Designing a minibinder against a Bacteroidota Gp49-like protein

The target was the phage-derived Gp49-like protein from Bacteroidota.

Target sequence: MSKFALKDIESINGKQTFNQLEVNGQKQLDNFEADLSDTTYISEFKTLLTYMEYIANNKTLPQTKFKDITPKKQKVKEYEFKSKHLRVYAIQQINGKIIILGGFKNNQKEDIKRFRSLKKQYLDSLIPKKK

Starting binder sequence: MNEEEIKKLIEKVDRVFTKLIKEAKEKAKQGKNIKKVIREIERMLRAVLDVYDKVDKMFKSGENRELAARVFDKLLDQIEDLHYLAYEVKLAQQ

All structures and outcomes described here were predicted by computation, and none was tested experimentally.

The first mutant had leucine in place of both His83 and Tyr84, and glutamate in place of Tyr87. The bottom line was much poorer predicted binding than that of the starting design, which served as the template. In the binder's third helix, His83 had hydrogen-bonded to target Thr47, Tyr84 had rested on target Ser43, and Tyr87 had covered target Thr40 and Ile42. The mutant could not be placed reliably, perhaps because three neighboring rings had gone at once.

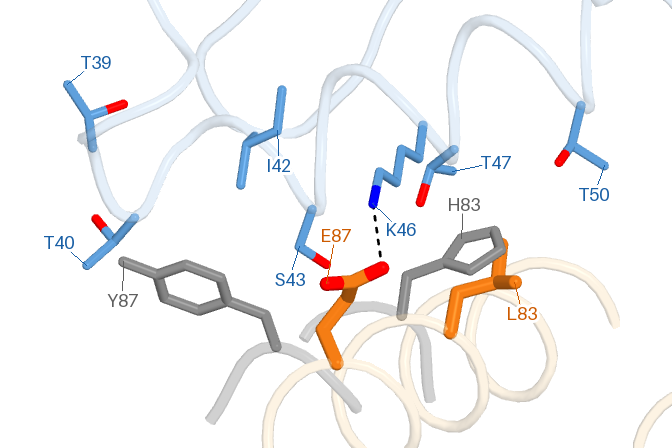
Leucine in place of His83 and glutamate in place of Tyr87, with old side chains gray, new ones orange, and target residues, including Thr40, Ile42 and Thr47, blue. Only one of the repeated predictions is pictured each time, with dashes for its possible hydrogen bonds; the text follows the consensus of the predictions, so the two can differ.

With phenylalanine in place of Tyr52, leucine in place of Phe72 and threonine in place of Ile79, binding was predicted to be greatly weakened. Phe52, in the second helix, still met target Tyr54 but lacked the hydroxyl that had bonded to the backbone of target Thr60. Leu72 lost the old ring's contacts with target Thr60 and Pro62. Thr79 gained one with target Thr50, but the looser hold on the target's loop probably mattered more.

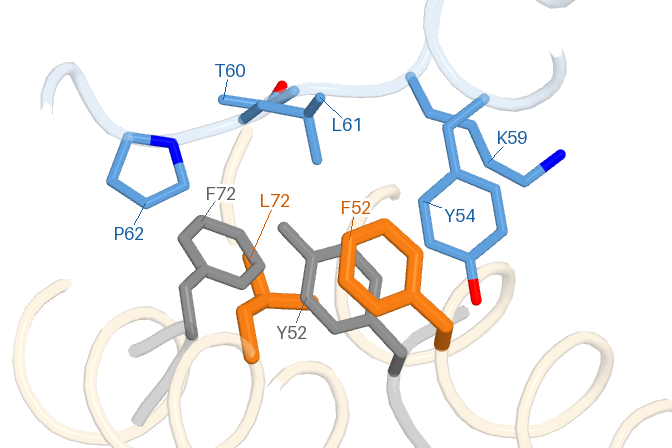
Phenylalanine in place of Tyr52 and leucine in place of Phe72, with target Tyr54, Thr60 and Pro62.

Swapping in histidine for both Tyr52 and Phe72, and leucine for Asp73, gave a far weaker predicted binder. The hydrogen bond to the target's Thr60 backbone passed from position 52 to His72, which no longer touched target Pro62. Leu73 could not keep the aspartate's bond to target Thr64, and the salt bridge with target Lys65 moved from binder Asp77 to Glu80. Smaller, more polar rings may have covered this loop less well.

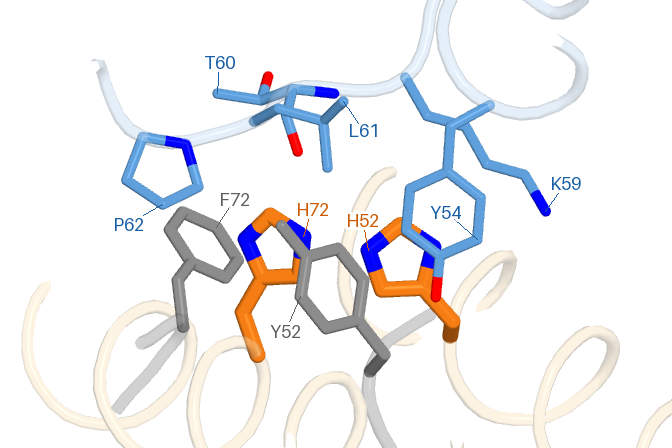
Histidine in place of Tyr52 and Phe72, with target Tyr54, Thr60 and Pro62.

Predicted binding after putting arginine in place of Leu76 and phenylalanine in place of Tyr84 was sharply reduced. Leu76 had nestled among target Tyr51, Leu61, Pro62 and Lys65, whereas arginine reached only Tyr51 and Pro62, and the binder shifted. Phe84 still touched target Ser43. The likelier culprit was the arginine, which brought a positive charge into a largely nonpolar site beside a lysine.

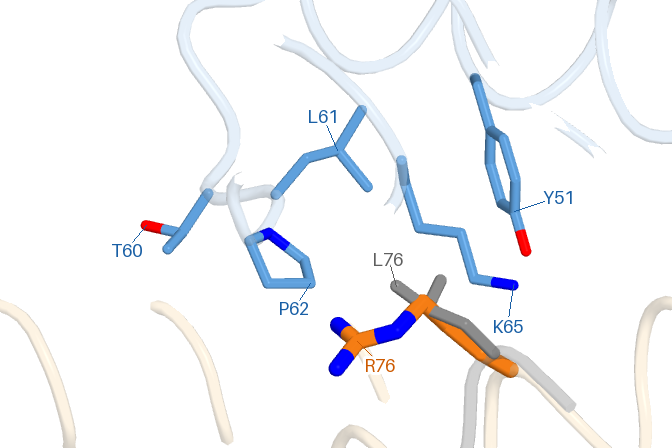
Arginine in place of Leu76, with target Tyr51, Leu61, Pro62 and Lys65.

For leucine in place of Phe72 and aspartate in place of Tyr84, the bottom line was far poorer predicted binding. Asp84 hydrogen-bonded to target Ser43 and formed a salt bridge with target Lys84, as did binder Asp81. Leu72, however, again made no lasting contact. Exposed polar pairs compete with water, and these apparently could not repay the loss of two aromatic rings.

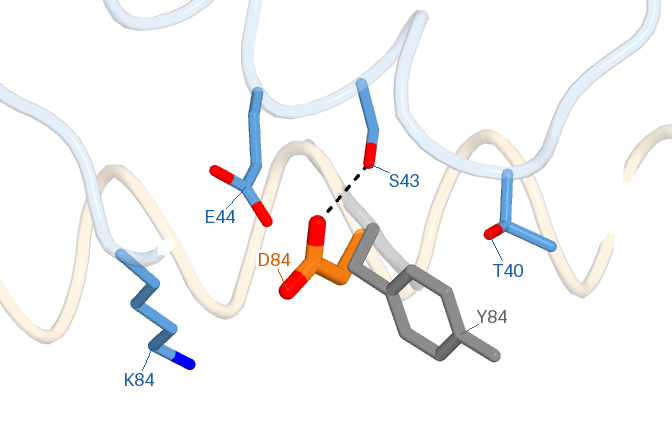
Aspartate in place of Tyr84, with target Ser43, Glu44 and Lys84.

The next mutant, with phenylalanine in place of Tyr52 and leucine in place of Tyr87, was predicted to bind far more weakly than the template. The tyrosines had held separate parts of the site, one at target Tyr54 and Thr60, the other at target Thr40 and Ile42. No dependable arrangement of the complex emerged, possibly because both holds had been loosened together.

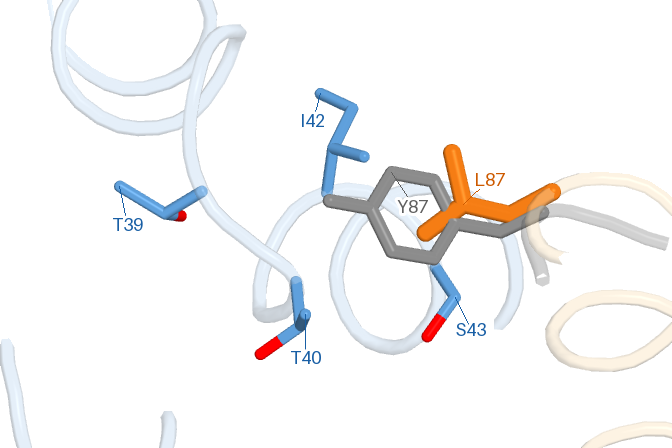
Leucine in place of Tyr87, with target Thr39, Thr40, Ile42 and Ser43.

Swapping in threonine for the binder's loop residue Lys60 and leucine for Asp73 left a much weaker binder in the model. The shorter threonine lost the lysine's hydrogen bond to the backbone of target Asn58. Leu73 stayed against target Pro62 but gave up the bond to target Thr64, and binder Asp77 again parted from target Lys65. This edge of the site seemed to need polar partners.

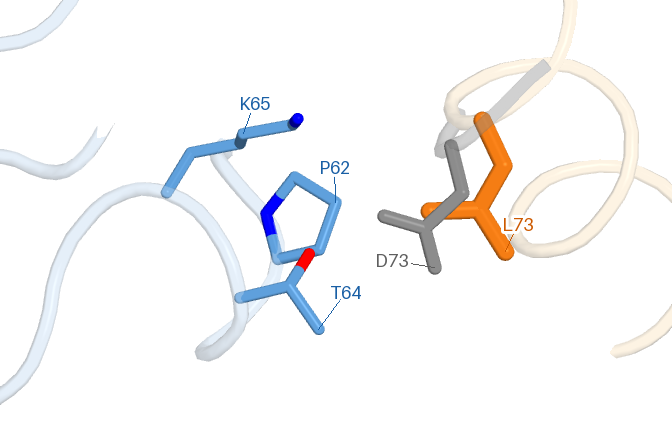
Leucine in place of Asp73, with target Pro62, Thr64 and Lys65.

Predicted binding after putting glutamate in place of Lys8, isoleucine in place of Val51 and lysine in place of Phe59 was improved. None of the new side chains held the target, and the loop residue Phe59 took with it a contact to target Thr60. Instead, the binder settled into a different position. On its second helix, Leu45 now met target Thr47 and Thr50, and Arg46 met target Thr50, while Tyr52 left target Tyr54 and Asp53 lost its salt bridge to target Lys59. The benefit was presumably indirect and could not be assigned to one substitution. This mutant became the template.

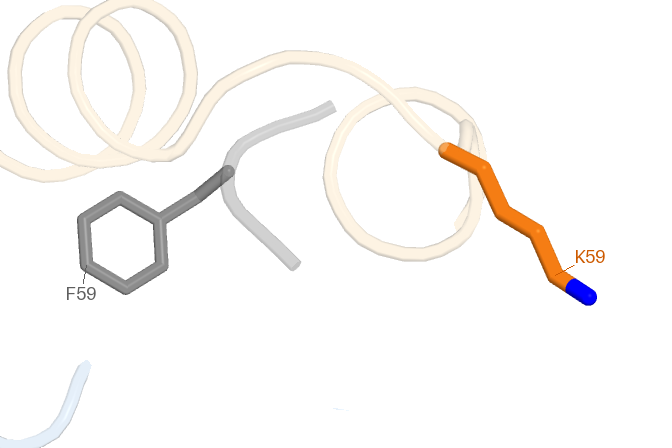
Lysine in place of Phe59, with the old binder superimposed on the new position and no target residue near enough to draw.

The bottom line on glutamine in place of Lys57 and tryptophan in place of Asp77 was much poorer predicted binding. Lys57 had bonded to the backbone of target Asn58, and Asp77 had paired with target Lys65. Neither replacement kept a stable contact. The binder slid back toward its starting contacts, suggesting that one or both charged residues helped hold the new position.

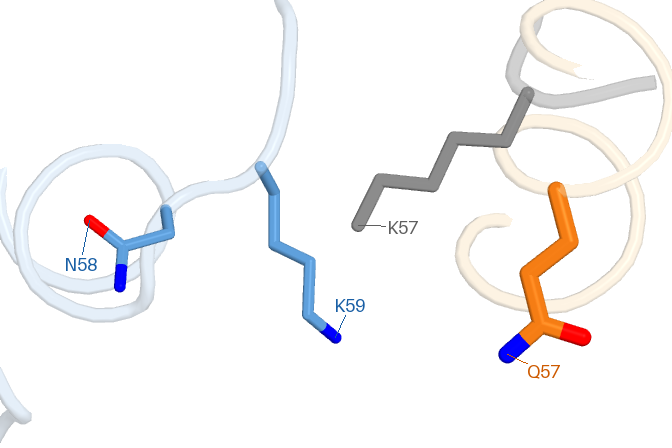
Glutamine in place of Lys57, with target Asn58 and Lys59.

With isoleucine in place of Met44 and phenylalanine in place of Tyr84, the prediction was for stronger binding. Ile44, like the methionine, stayed off the target, and Phe84 lay on target Thr40 and Tyr41 just as the tyrosine had, so the hydroxyl appeared dispensable. Binder Glu80 gained a salt bridge to target Lys65, and His83 a hydrogen bond to target Thr47. A subtle settling of the helices could explain this, although the contacts did not show which substitution was responsible. Both were carried into the new template.

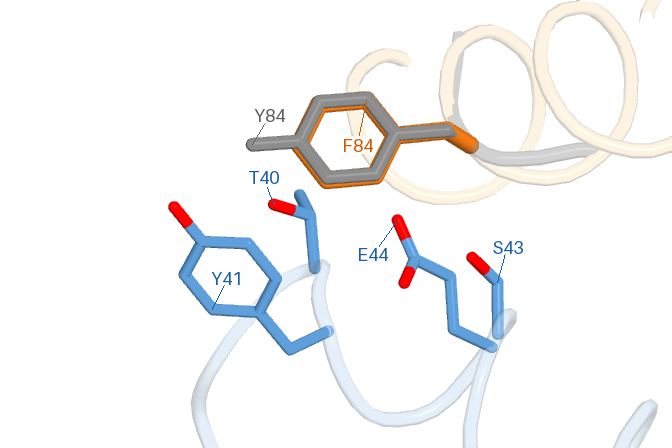
Phenylalanine in place of Tyr84, with target Thr40, Tyr41, Ser43 and Glu44.

Swapping in leucine for Arg46, tyrosine for Asp50 and methionine for Tyr87 produced a weaker predicted binder. Leu46 only grazed target Thr50 and Tyr54, where arginine had made firm contacts. Tyr50 bonded to target Tyr54 through its backbone but lost the aspartate's packing against it. Met87 traded target Lys46 for Thr40, and binder His83 lost its hydrogen bonds, so the cost may have been spread over both helices.

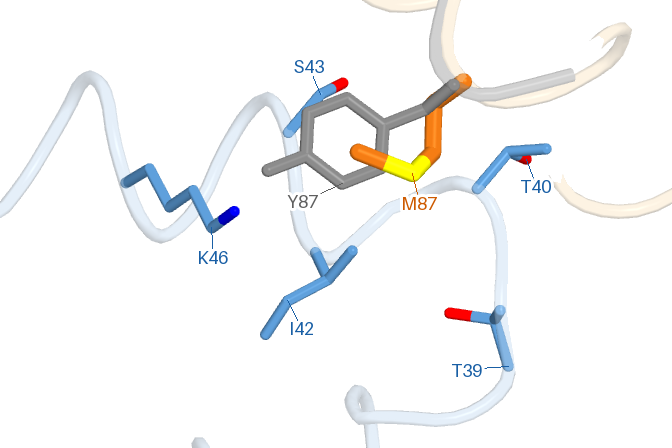
Methionine in place of Tyr87, with target Thr40, Ile42, Ser43 and Lys46.

Predicted binding after putting tyrosine in place of Lys12, methionine in place of Glu42 and leucine in place of Val48 was greatly reduced. Positions 12 and 48 had no steady hold on the target before or after, and position 42 merely brushed it. Binder Tyr87 lost target Lys46, while Asp73 gained a salt bridge to target Lys65. These small changes did not explain so large a drop.

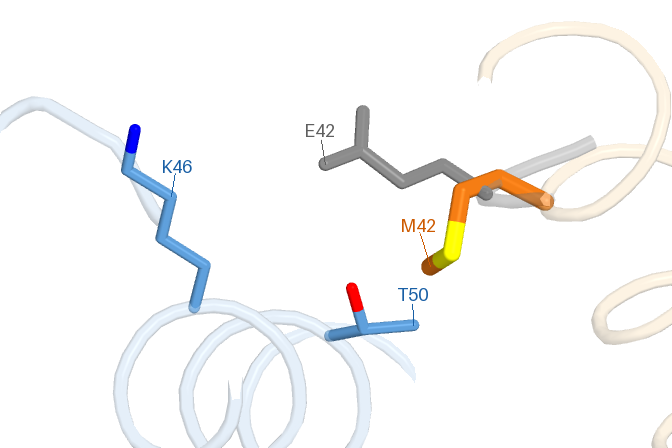
Methionine in place of Glu42, with target Lys46 and Thr50.

For glutamate in place of Leu45, proline in place of Asp81 and tryptophan in place of Tyr87, the bottom line was far poorer predicted binding. Glu45 gave up most of the leucine's contact with target Thr47 and Thr50. Pro81 removed a salt bridge to target Lys84 and, lacking a backbone amide hydrogen, may have distorted the third helix. Trp87 still covered target Ile42 and Ser43, but the binder shifted and regained several of its starting contacts.

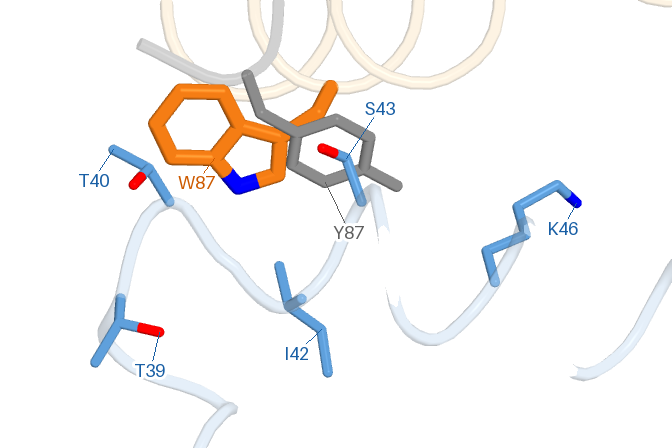
Tryptophan in place of Tyr87, with target Thr40, Ile42, Ser43 and Lys46.

A mutant with glutamate in place of Asp53 and leucine in place of Asp81 was predicted to bind much more weakly. The longer Glu53 formed a salt bridge with target Lys59 but lost the aspartate's hydrogen bonds to target Thr60. Leu81 touched target Lys84 without being able to pair with its charge, and binder Glu80 also lost its packing on that lysine. Either set of losses could have contributed.

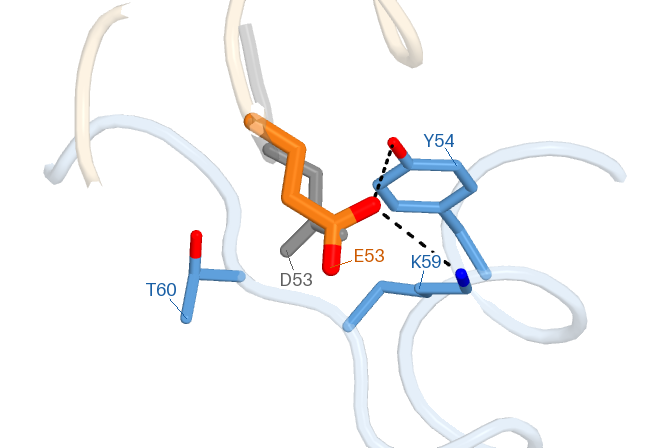
Glutamate in place of Asp53, with target Tyr54, Lys59 and Thr60.

Swapping in tyrosine for Leu49 and leucine for Phe84 left a far weaker predicted binder. Tyr49 kept target Tyr51 and Tyr54 and also reached target Leu61, but binder Asp50 and Asp56 lost their packing, as though the larger ring had crowded the second helix. Leu84 retained target Thr40 but lost target Tyr41, which had been met by a ring.

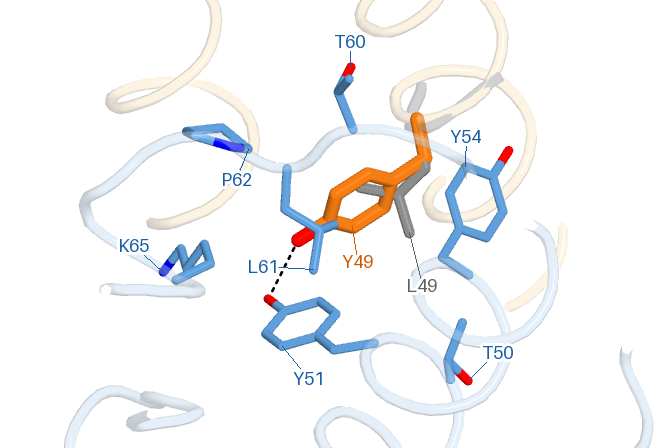
Tyrosine in place of Leu49, with target Tyr51, Tyr54 and Leu61.

Predicted binding after putting histidine in place of Tyr52 and phenylalanine in place of Leu76 fell steeply. His52 kept the tyrosine's contacts with target Thr60, Leu61 and Pro62. Phe76 retained target Lys65 but lost Pro62, and the salt bridge from binder Asp77 disappeared. The rigid ring probably fitted less well than leucine, although the histidine may have shared the cost.

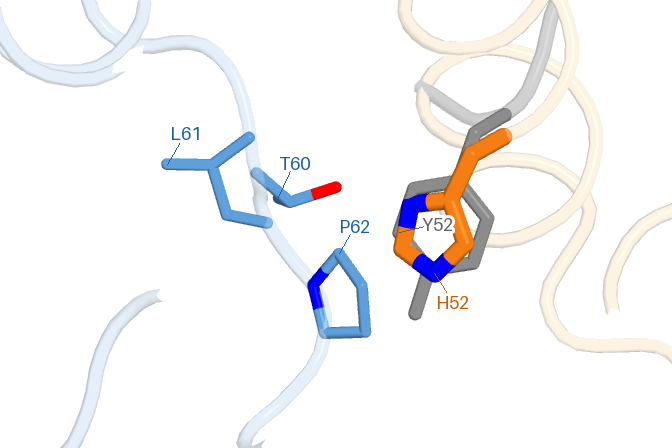
Histidine in place of Tyr52, with target Thr60, Leu61 and Pro62.

The bottom line on glutamate in place of Asp53, aspartate in place of Glu88 and phenylalanine in place of Leu91 was essentially unchanged predicted binding. Glu53 again lost the bonds to target Thr60. Near the end of the third helix, Asp88 gained a hydrogen bond to target Thr40, and Phe91 extended the leucine's contacts to target Ile42. Gains may have offset losses, or Glu53 may have cost little, which would point to Leu81 in the earlier pairing. The template was retained.

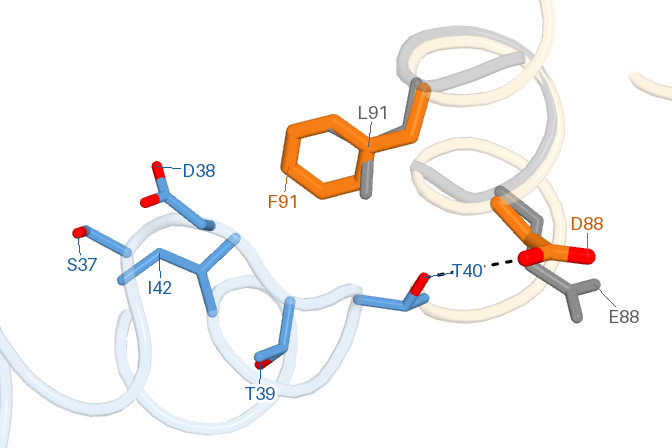
Phenylalanine in place of Leu91 and aspartate in place of Glu88, with target Thr39, Thr40 and Ile42.

With lysine in place of Leu49 and glycine in place of Glu80, binding was predicted to be greatly weakened. Lys49 lost the leucine's snug contact with target Tyr51 and Tyr54. Glycine relieved a close approach of like charges at target Glu44, but sacrificed the salt bridge to target Lys65 and the bond to the target's Lys84 backbone. The binder shifted toward its starting contacts, and the charge relief was apparently too small to compensate.

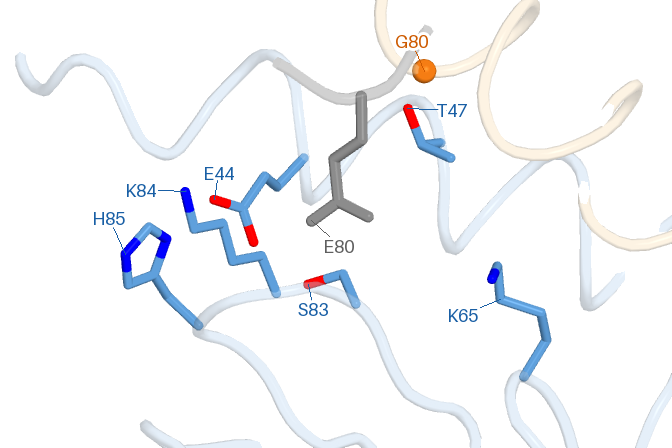
Glycine in place of Glu80, with target Glu44, Lys65, Ser83 and Lys84.

The best design was therefore the template carrying Glu8, Ile44, Ile51, Lys59 and Phe84. It had a confidently modelled interface and was predicted to bind far better than the starting design, although only Phe84 among its new residues held the target directly.

Final binder sequence: MNEEEIKELIEKVDRVFTKLIKEAKEKAKQGKNIKKVIREIERILRAVLDIYDKVDKMKKSGENRELAARVFDKLLDQIEDLHFLAYEVKLAQQ

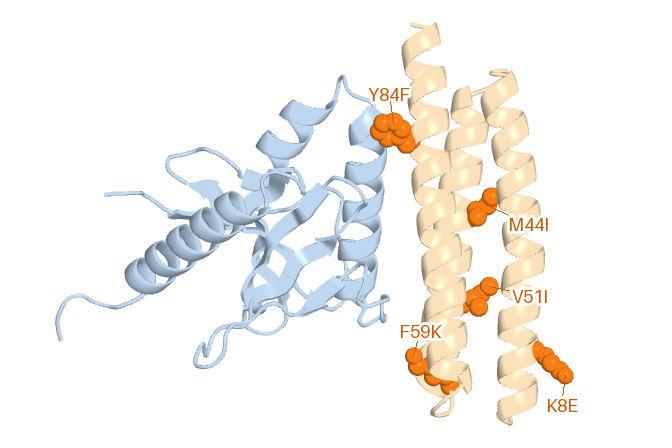
The final complex, with the target pale blue, the binder pale orange and the substituted side chains as orange spheres.

The predictions favored a binder that laid its second and third helices across the target, with nonpolar side chains of the right size. Leucine suited positions 45, 49 and 76, against target Thr47 and Thr50, Tyr51 and Tyr54, and Pro62, respectively. Aromatic rings were favored at position 52, on the target's Thr60 to Pro62 loop, and at positions 84 and 87, over target Thr40 to Ser43. Position 91 appeared to accept a larger ring.

Among polar contacts, the predictions favored Asp50 at target Tyr54, Asp73 at target Thr64, His83 at target Ser43 and Thr47, and acidic residues at positions 77, 80 and 81 facing target Lys65 and Lys84. They disfavored charges or bulky rings at positions 49 and 76, removal of those acids or the aromatic rings, and proline or glycine within the third helix. Because the substitutions always came in groups, these preferences remained inferences, and residues outside the interface also appeared to influence how the binder sat.